# Reading a Binding Site: HC and LC Mutations Against a Bacterial Nuclease

The target is a putative pre-16S rRNA nuclease from bacteria:

Target sequence: MAKVLGIDFGKSRIGVALGENPFFAPFAILEGKNWNEVLRVLKKIIEENEISCIVLGIPKKDIIGANSFKEFLKEQISIPIRGLNEDFTSKEALDYSIKMGYSKKSRKHLDDVAACMLLEKFFENYDCKDKS

The starting binder is an antibody Fv, with a heavy chain (HC) and a light chain (LC), each numbered sequentially:

Starting HC and LC: VH: EVQLQQSGPELEKPGASVKISCMASGYDFTRFNMNWVKQSNGKSLEWIGNIYPFFDRTRYNQKFKDKATLTVDKSSSTAYMQLKSLTSEDSAVYYCARYTFTEDSPFGLDYWGQGTSVTVSS VL: DIVMTQSPATLSVTPGDRVSLSCRASQSVDGFLHWYQQKSHESPRLLIKYATQSVIPSRFSGSGSGSDFTLSINSVEPEDVGVYYCQNDRSFPLTFGSGTKLEIK

Backbone model:
């Protein structure tokens, strides 16, 4: 199974999840303001986890920002990056976290859970071999 | 609060095996890599390997690949390291340590167990 | 494997001194370098991550990039006695320096 990275884009925070379909886990939340620093961290994660595909959420509230980030990554990262026009509210991420039994005490924010939900949604209908 | 509670000291004979436990609490055990570190002579630190509990995925320092076996029990939030074919060179303090991707500041071994002393007698 | 070389091996200081501990990597670690403090009879504690980011606001600061890094202690206090390790986190295997022992004269 492909090893995949889910990304929940935001200007302040970037949520990251790991996946081997059908199993997906919240993984990290990165500070999102400095894209070069984000890139260095993402490259480390990709290498360490042998990631072969990225799924990036494109939120309705910031389509331009998310697509700019997607293009920035495409210039610097050789593995496929797939966009998904989807986002999840803080309430949806909280409900999912409770349903899945994730501990809230170890995390202030749910951006990594949102990234996990993006992966789940993406693999309902697509795979990384589909054209982007 | 994050805590890593390791099993107690071990005194073993050469050739034996020992299994050290590390019980995690205060965070989602399955979402963080658990690392194991050997400290020899109260000084030298060596990374043994890690395990990502959610995917049951292990990585080993080549130096320890034939010495250590890392496993987890997700239901008890406990990581294990088994050391086989013990020799005096295995006498050390062994730590479990969590690798973090926190919301504000990812990376680093941010919480460590209290250490487990293993003594291999001649 | 990336070899981490720390100097000096032992540093004897007077309380109030400003001190610097050196760590050199055998190849660039791209800032993926961490510092740990280990006091007598304790586990190591993460002190600085990403070369410069203090985990706990304190008298400790980190600097450097690439392959040369420094841990600075603004004004040494008796509770700072211990061994300080730098650690490569750029690539596997993770590797530690041999440590610098800080002691009070």
């Amino acid at each position: 199974m492909a090893k995949v990275l889910g990304i929940d884009f935001g200007k302040s925070r970037i949520g990251v999840a790991l996946g081997e379909n059908p199993f997906f886990a919240p993984f990290a939340i990165l500070e999102g303001k400095n894209w070069n620093e984000v890139l260095r961290v993402l490259k480390k994660i990709i290498e360490e986890n042998e990631i072969s595909c990225i799924v990036l959420g494109i939120p309705k509230k910031d389509i331009i920002g998310a697509n700019s980030f997607k293009e920035f990554l495409k210039e610097q990262i050789s593995i496929p990056i797939r966009g998904l026009n989807e986002d999840f509210t803080s309430k949806e991420a909280l409900d999912y976290s409770i349903k899945m039994g994730y501990s809230k005490k170890s995390r202030k924010h749910l951006d990594d859970v949102a990234a996990c939900m993006l992966l789940e949604k993406f693999f309902e209908n697509y795979d990384c071999k589909d054209k982007s | 609060e994050v805590q890593l509670q390791q099993s107690g000291p071990e005194l073993e004979k050469p050739g034996a095996s020992v299994k050290i436990s590390c019980m995690a609490s205060g965070y989602d055990f399955t979402r963080f890599n658990m690392n194991w570190v050997k400290q020899s002579n109260g000084k030298s630190l060596e990374w043994i390997g890690n395990i990502y509990p959610f995917f049951d995925r292990t990585r080993y320092n080549q130096k320890f690949k034939d010495k250590a076996t890392l496993t987890v029990d997700k239901s008890s939030s406990t990581a294990y390291m088994q050391l086989k074919s013990l020799t005096s060179e295995d006498s050390a303090v062994y730590y479990c340590a969590r690798y973090t991707f926190t919301e504000d500041s990812p990376f680093g071994l941010d919480y460590w167990g209290q250490g487990t002393s293993v003594t291999v007698s001649s | 494997d990336i070899v981490m070389t720390q100097s000096p091996a032992t540093l004897s200081v007077t309380p109030g001194d400003r001190v610097s501990l050196s760590c050199r990597a055998s190849q660039s670690v791209d800032g993926f370098l961490h510092w740990y403090q280990q006091k007598s009879h304790e586990s190591p504690r993460l002190l600085i991550k990403y070369a410069t980011q203090s985990v706990i606001p304190s008298r400790f600061s980190g600097s450097g990039s690439g392959s040369d890094f420094t841990l600075s202690i603004n004004s040494v206090e008796p509770e700072d006695v211990g061994v300080y390790y730098c650690q490569n986190d750029r690539s596997f295997p993770l590797t530690f320096g041999s440590g610098t022992k800080l002691e009070i004269k």

The site combines three surfaces. Target strands offer a largely nonpolar patch, from Leu18 to Phe23 and on to Leu30. A target helix, from Glu37 to Asn49, carries many charges. A target loop adds Tyr102, Ser103 and Arg107. HC faces all three, while LC sits over the helix.

The structures and binding effects described here are computed estimates, and only experiments could confirm them. Each round tests mutations on the parent sequence, meaning the best design so far.

## HC CDR2 and its neighbors

Problem: What is the expected affinity change when HC R57L and LC F92M enter the parent sequence together?

Solution: A large predicted decrease, so the parent stays. HC Arg57 forms a salt bridge with target Glu20 and a hydrogen bond to target Asn49, while LC Phe92 packs against target Glu48. The variant has no reliable modelled placement. Leucine carries no charge, so it cannot replace the salt bridge, but the round doesn't separate the two mutations.

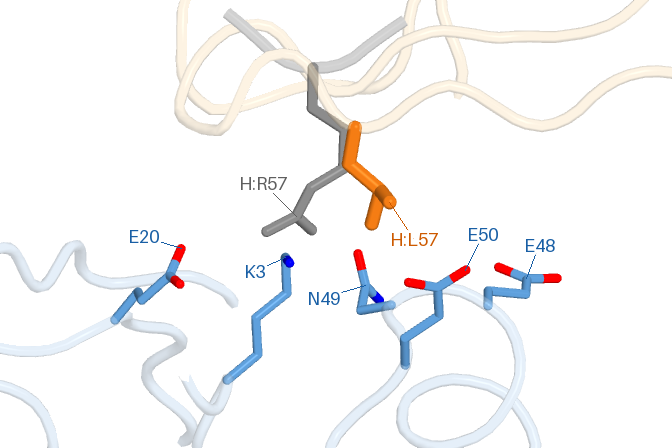
Close-up of HC R57L, with the old side chain gray, the new one orange and target residues Lys3, Glu20, Glu48, Asn49 and Glu50 blue. Throughout, dashed lines are the polar contacts of just the one model drawn; the text counts only contacts that most of the models share.

Problem: True or false: relative to the parent sequence, HC T102S in CDR3 would favor binding.

Solution: False; predicted binding is about the same, and the parent stays. Thr102 only grazes target Ile29, and Ser102 makes no lasting contact. The side chain probably contributes little here, so trimming it costs little.

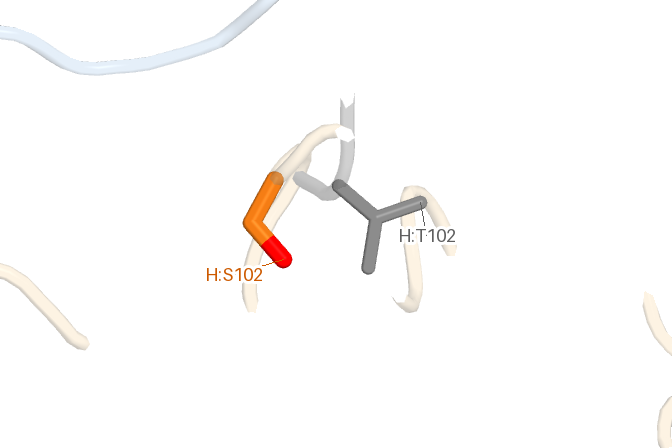
Close-up of HC T102S, with no target residue close enough to be drawn.

Problem: I'm deciding whether to order the HC F55N variant. Does it bind better or worse than the parent sequence?

Solution: Far worse, by prediction; the parent stays. Phe55 packs against target Leu18, Gly19, Glu20 and Phe23. With Asn55 the model finds no dependable placement, plausibly because a small polar side chain cannot replace a broad nonpolar ring.

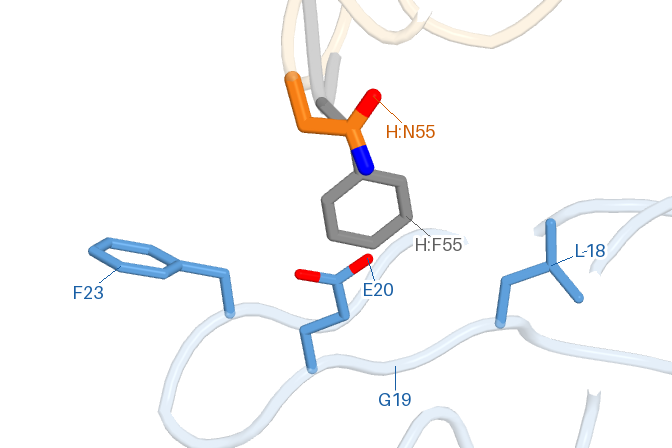
Close-up of HC F55N, the variant laid onto the earlier design's pose, with target residues Leu18, Gly19, Glu20 and Phe23.

## HC CDR3 and CDR1

Problem: Assess whether HC Y99R plus HC E103T damages binding.

Solution: It doesn't; predicted binding improves, and this pair becomes the new parent sequence. Tyr99 barely meets target Lys44, whereas Arg99 forms a salt bridge with target Glu48, despite lying near the like-charged Lys44. Glu103 gives up its packing on target Ile29 and His109, and Thr103 pairs backbone to backbone with target Glu31. The new salt bridge may help, but the gain belongs to the pair.

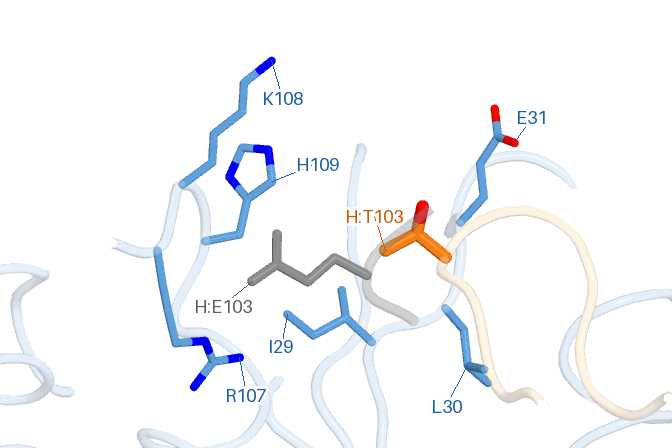
Close-up of HC E103T, with target residues Ile29, Leu30, Glu31, Arg107, Lys108 and His109.

Problem: If we introduce HC R31F, should we expect the binder to improve?

Solution: Yes, improvement is predicted, and Phe31 joins the parent sequence. Arg31 has a salt bridge with target Asp112 and a hydrogen bond to the backbone of target Pro26, but sits near like-charged Arg107. Phe31 instead packs on target Ala25, Pro26 and Tyr102. An aromatic side chain likely suits this mostly nonpolar pocket better than a charged one. Nearby, HC Asp28 gains contact with target Ser103.

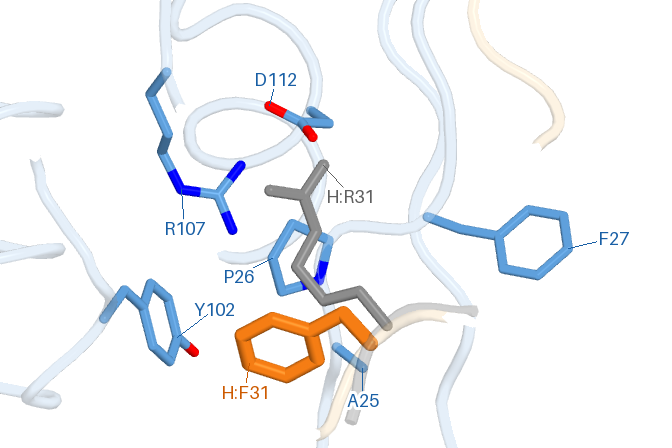
Close-up of HC R31F, with target residues Ala25, Pro26, Phe27, Tyr102, Arg107 and Asp112.

Problem: What is the expected affinity change for HC T103V?

Solution: None to speak of, by prediction; the parent keeps Thr103. Both side chains pack on target Ile29, and the backbone pairing merely moves from Ile29 to target Glu31. The two side chains are similar in size, which may be why the swap is tolerated.

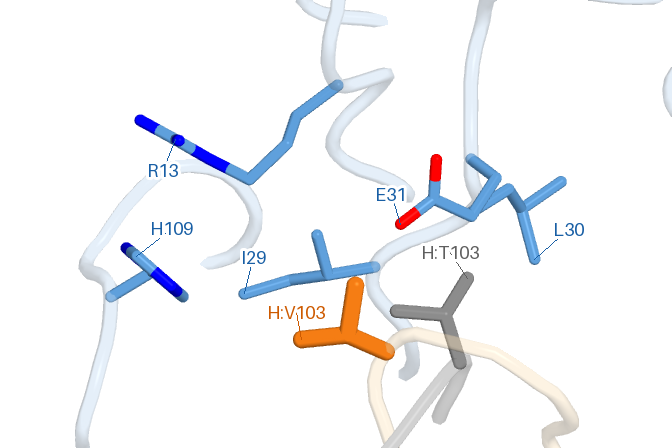
Close-up of HC T103V, with target residues Arg13, Ile29, Leu30, Glu31 and His109.

Problem: True or false: relative to the parent sequence, HC Y52Q in CDR2 would favor binding.

Solution: False; it is predicted to disfavor binding, so the parent stays. Tyr52 packs on target Leu18 and Phe27, while Gln52 holds no steady contact. HC Asp104 gains packing on target Glu31, apparently too little to compensate. Glutamine has no aromatic ring to cover these nonpolar neighbors.

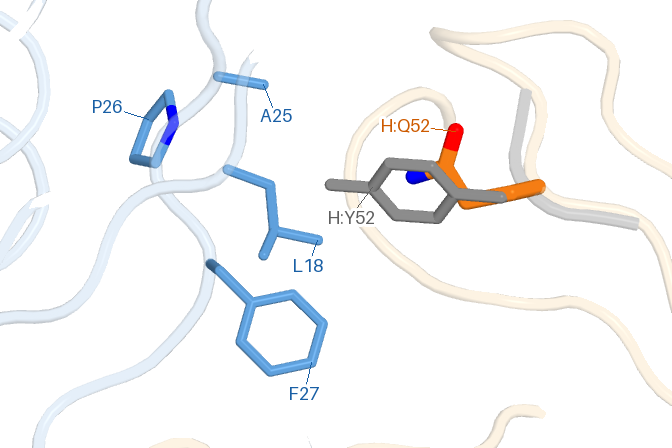
Close-up of HC Y52Q, with target residues Leu18, Ala25, Pro26 and Phe27.

## Pocket and helix together

Problem: I'm deciding whether to order a variant with HC F31I, HC R99W and LC R90E. Does it bind better or worse than the parent sequence?

Solution: Far worse, by prediction; the parent stays. It puts at risk Phe31's packing, Arg99's salt bridge with target Glu48 and LC Arg90's salt bridge with target Glu47. No trustworthy placement emerges. Glu90 would bring negative charge toward the acidic Glu47, a likely problem, though the round cannot apportion blame.

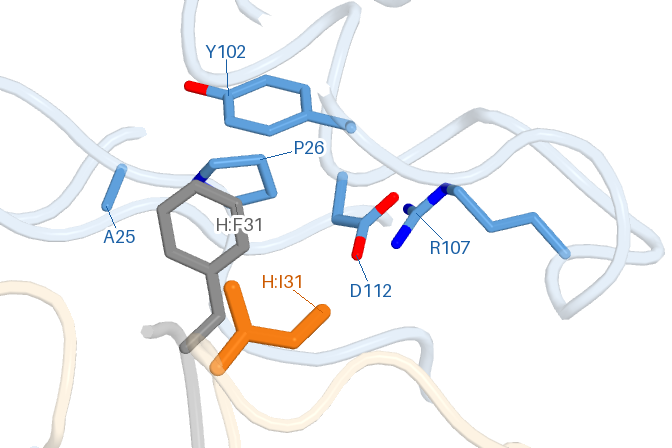
Close-up of HC F31I, with target residues Ala25, Pro26, Tyr102, Arg107 and Asp112.

Problem: Assess whether HC F31R, HC T103Y and LC L94F together damage binding.

Solution: They do; predicted binding suffers, and the parent stays. Arg31 regains the salt bridge with target Asp112 but loses packing on target Ala25 and Tyr102. Tyr103 keeps its packing on target Ile29 without the backbone pairing, and LC Phe94 only brushes target Glu48. Losing the aromatic ring at HC 31 may matter most, but three mutations share the result.

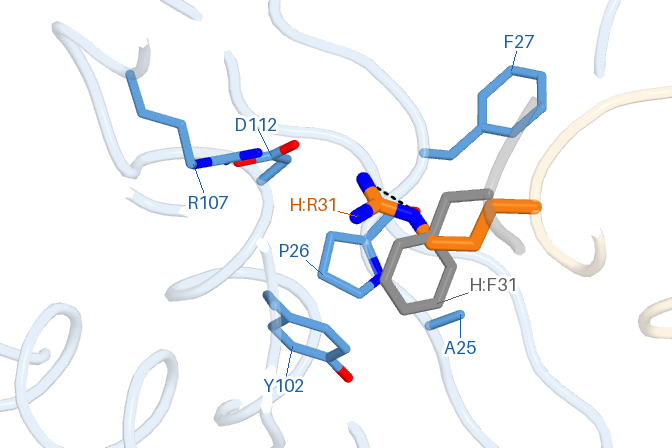
Close-up of HC F31R, with target residues Ala25, Pro26, Phe27, Tyr102, Arg107 and Asp112.

Problem: If we introduce HC Y27F and LC Y50W, should we expect the binder to improve?

Solution: No, no meaningful change is predicted, and the parent stays. HC residue 27 just grazes target Ser106 either way. LC Tyr50 packs on target Arg40 and hydrogen-bonds to it; Trp50 drops that bond but packs on Arg40 and Val41. Keeping an aromatic ring may balance the loss.

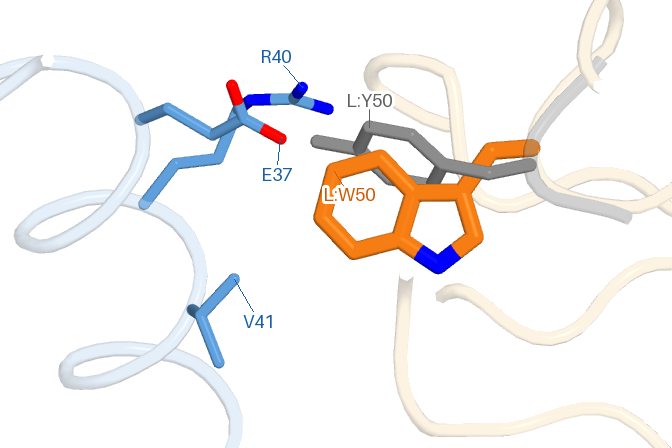
Close-up of LC Y50W, with target residues Glu37, Arg40 and Val41.

Problem: What is the expected affinity change for HC F31L, HC R59N and LC D30N combined?

Solution: A large predicted decrease; the parent stays. The modelled pose shifts, and none of the three new side chains holds a steady contact. Phe31's packing disappears, as does Arg59's hydrogen bond to the backbone of target Glu48. Asparagine is shorter than arginine and uncharged, which may contribute, but the causes remain entangled.

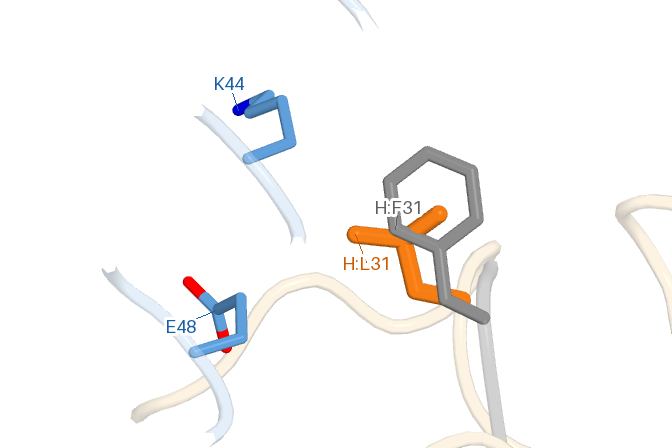
Close-up of HC F31L, the old binder laid onto the new pose, with target residues Lys44 and Glu48.

## HC CDR3 again, then the pocket

Problem: True or false: relative to the parent sequence, HC R99K, HC F101G and HC F107L together would favor binding.

Solution: True, by prediction, and the trio enters the parent sequence. The direct contacts don't readily explain it: Lys99 lacks the salt bridge with target Glu48, Gly101 only skims target Phe27, and Leu107 loses the packing on target Val41 and Lys44. However, the pose shifts, and HC Thr102 gains backbone pairing with target Phe27 and Ile29. That pairing may offset the losses; no single mutation earns the credit.

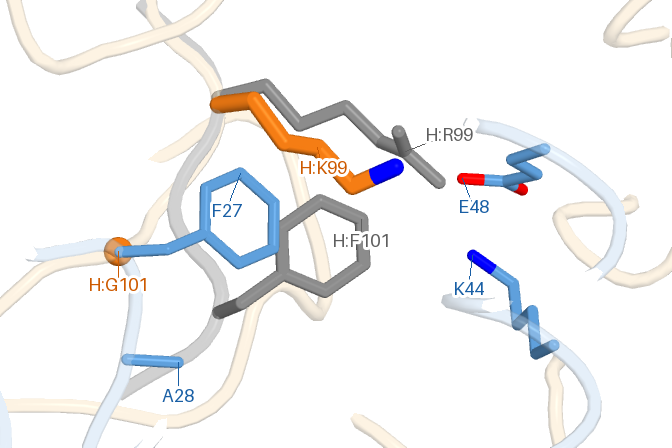
Close-up of HC F101G and HC R99K, with target residues Phe27, Ala28, Lys44 and Glu48.

Problem: I'm deciding whether to order the HC F31D plus HC R57K variant. Does it bind better or worse than the parent sequence?

Solution: Far worse, by prediction; the parent stays. Phe31 packs on target Ala25, Pro26 and Tyr102, and Arg57 bridges to target Glu20. The model gives no dependable placement. Lysine keeps the positive charge, but aspartate puts a charge where a ring was, so Asp31 is a plausible, unproven culprit.

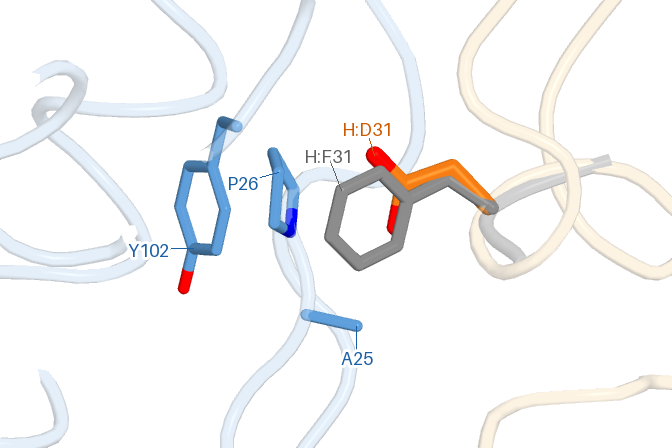
Close-up of HC F31D, the variant laid onto the earlier design's pose, with target residues Ala25, Pro26 and Tyr102.

Problem: Assess whether HC F31I, HC N33V and LC Y50Q together damage binding.

Solution: They do; predicted binding falls sharply, and the parent stays. Besides Phe31's packing, the parent has a light touch from HC Asn33 on target Phe27, and LC Tyr50 both packs on and hydrogen-bonds to target Glu37. No reliable placement survives. Isoleucine and glutamine both lack an aromatic ring, a possible shared weakness.

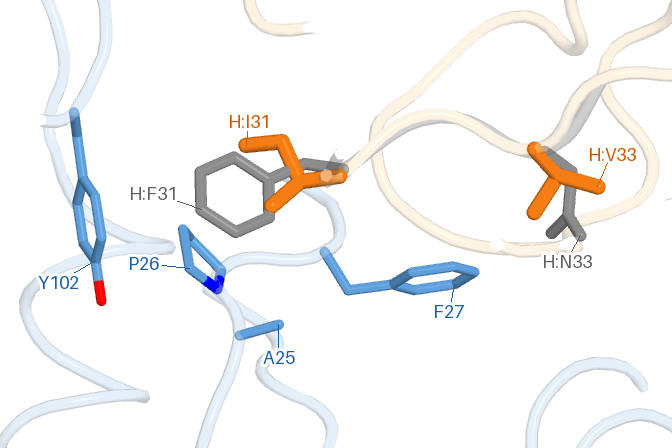
Close-up of HC F31I and HC N33V, the variant laid onto the earlier design's pose, with target residues Ala25, Pro26, Phe27 and Tyr102.

## The whole interface

The overall best is the parent sequence carrying HC R31F, Y99K, F101G, E103T and F107L. It is predicted to bind far better than the starting design.

Final HC and LC: VH: EVQLQQSGPELEKPGASVKISCMASGYDFTFFNMNWVKQSNGKSLEWIGNIYPFFDRTRYNQKFKDKATLTVDKSSSTAYMQLKSLTSEDSAVYYCARKTGTTDSPLGLDYWGQGTSVTVSS VL: DIVMTQSPATLSVTPGDRVSLSCRASQSVDGFLHWYQQKSHESPRLLIKYATQSVIPSRFSGSGSGSDFTLSINSVEPEDVGVYYCQNDRSFPLTFGSGTKLEIK

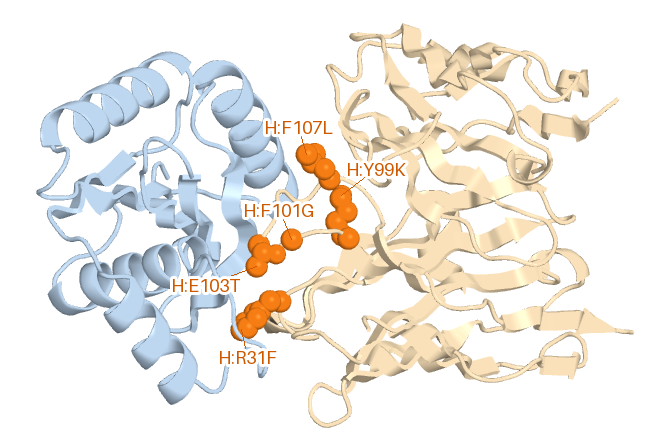
The whole final complex, target pale blue and binder pale orange, with side chains that differ from the start as orange spheres.

## What this target wants from a binder

The predictions favor aromatic side chains against the target's nonpolar strands. HC Phe55 and Tyr52 have the clearest support, since asparagine and glutamine fail there as single mutations. HC Phe54 also packs on this patch but is untested. At HC 31, phenylalanine beats arginine directly; isoleucine, leucine and aspartate appear only in failing combinations, so the case against them is weaker.

Around the helix, charges should complement the target. HC Arg57 pairs with target Glu20, LC Arg90 with target Glu47 and LC Asp89 with target Lys44. Replacements at HC 57 and LC 90 fail only in company, and LC Asp89 is untested, so keeping all three is prudent rather than proven. LC 50 seems to accept tyrosine or tryptophan.

HC CDR3 is more forgiving: serine at 102 and valine at 103 change little. Backbone pairing with the target strand seems worth preserving there. What to avoid, above all, is a small or polar side chain where an aromatic one covers the nonpolar patch.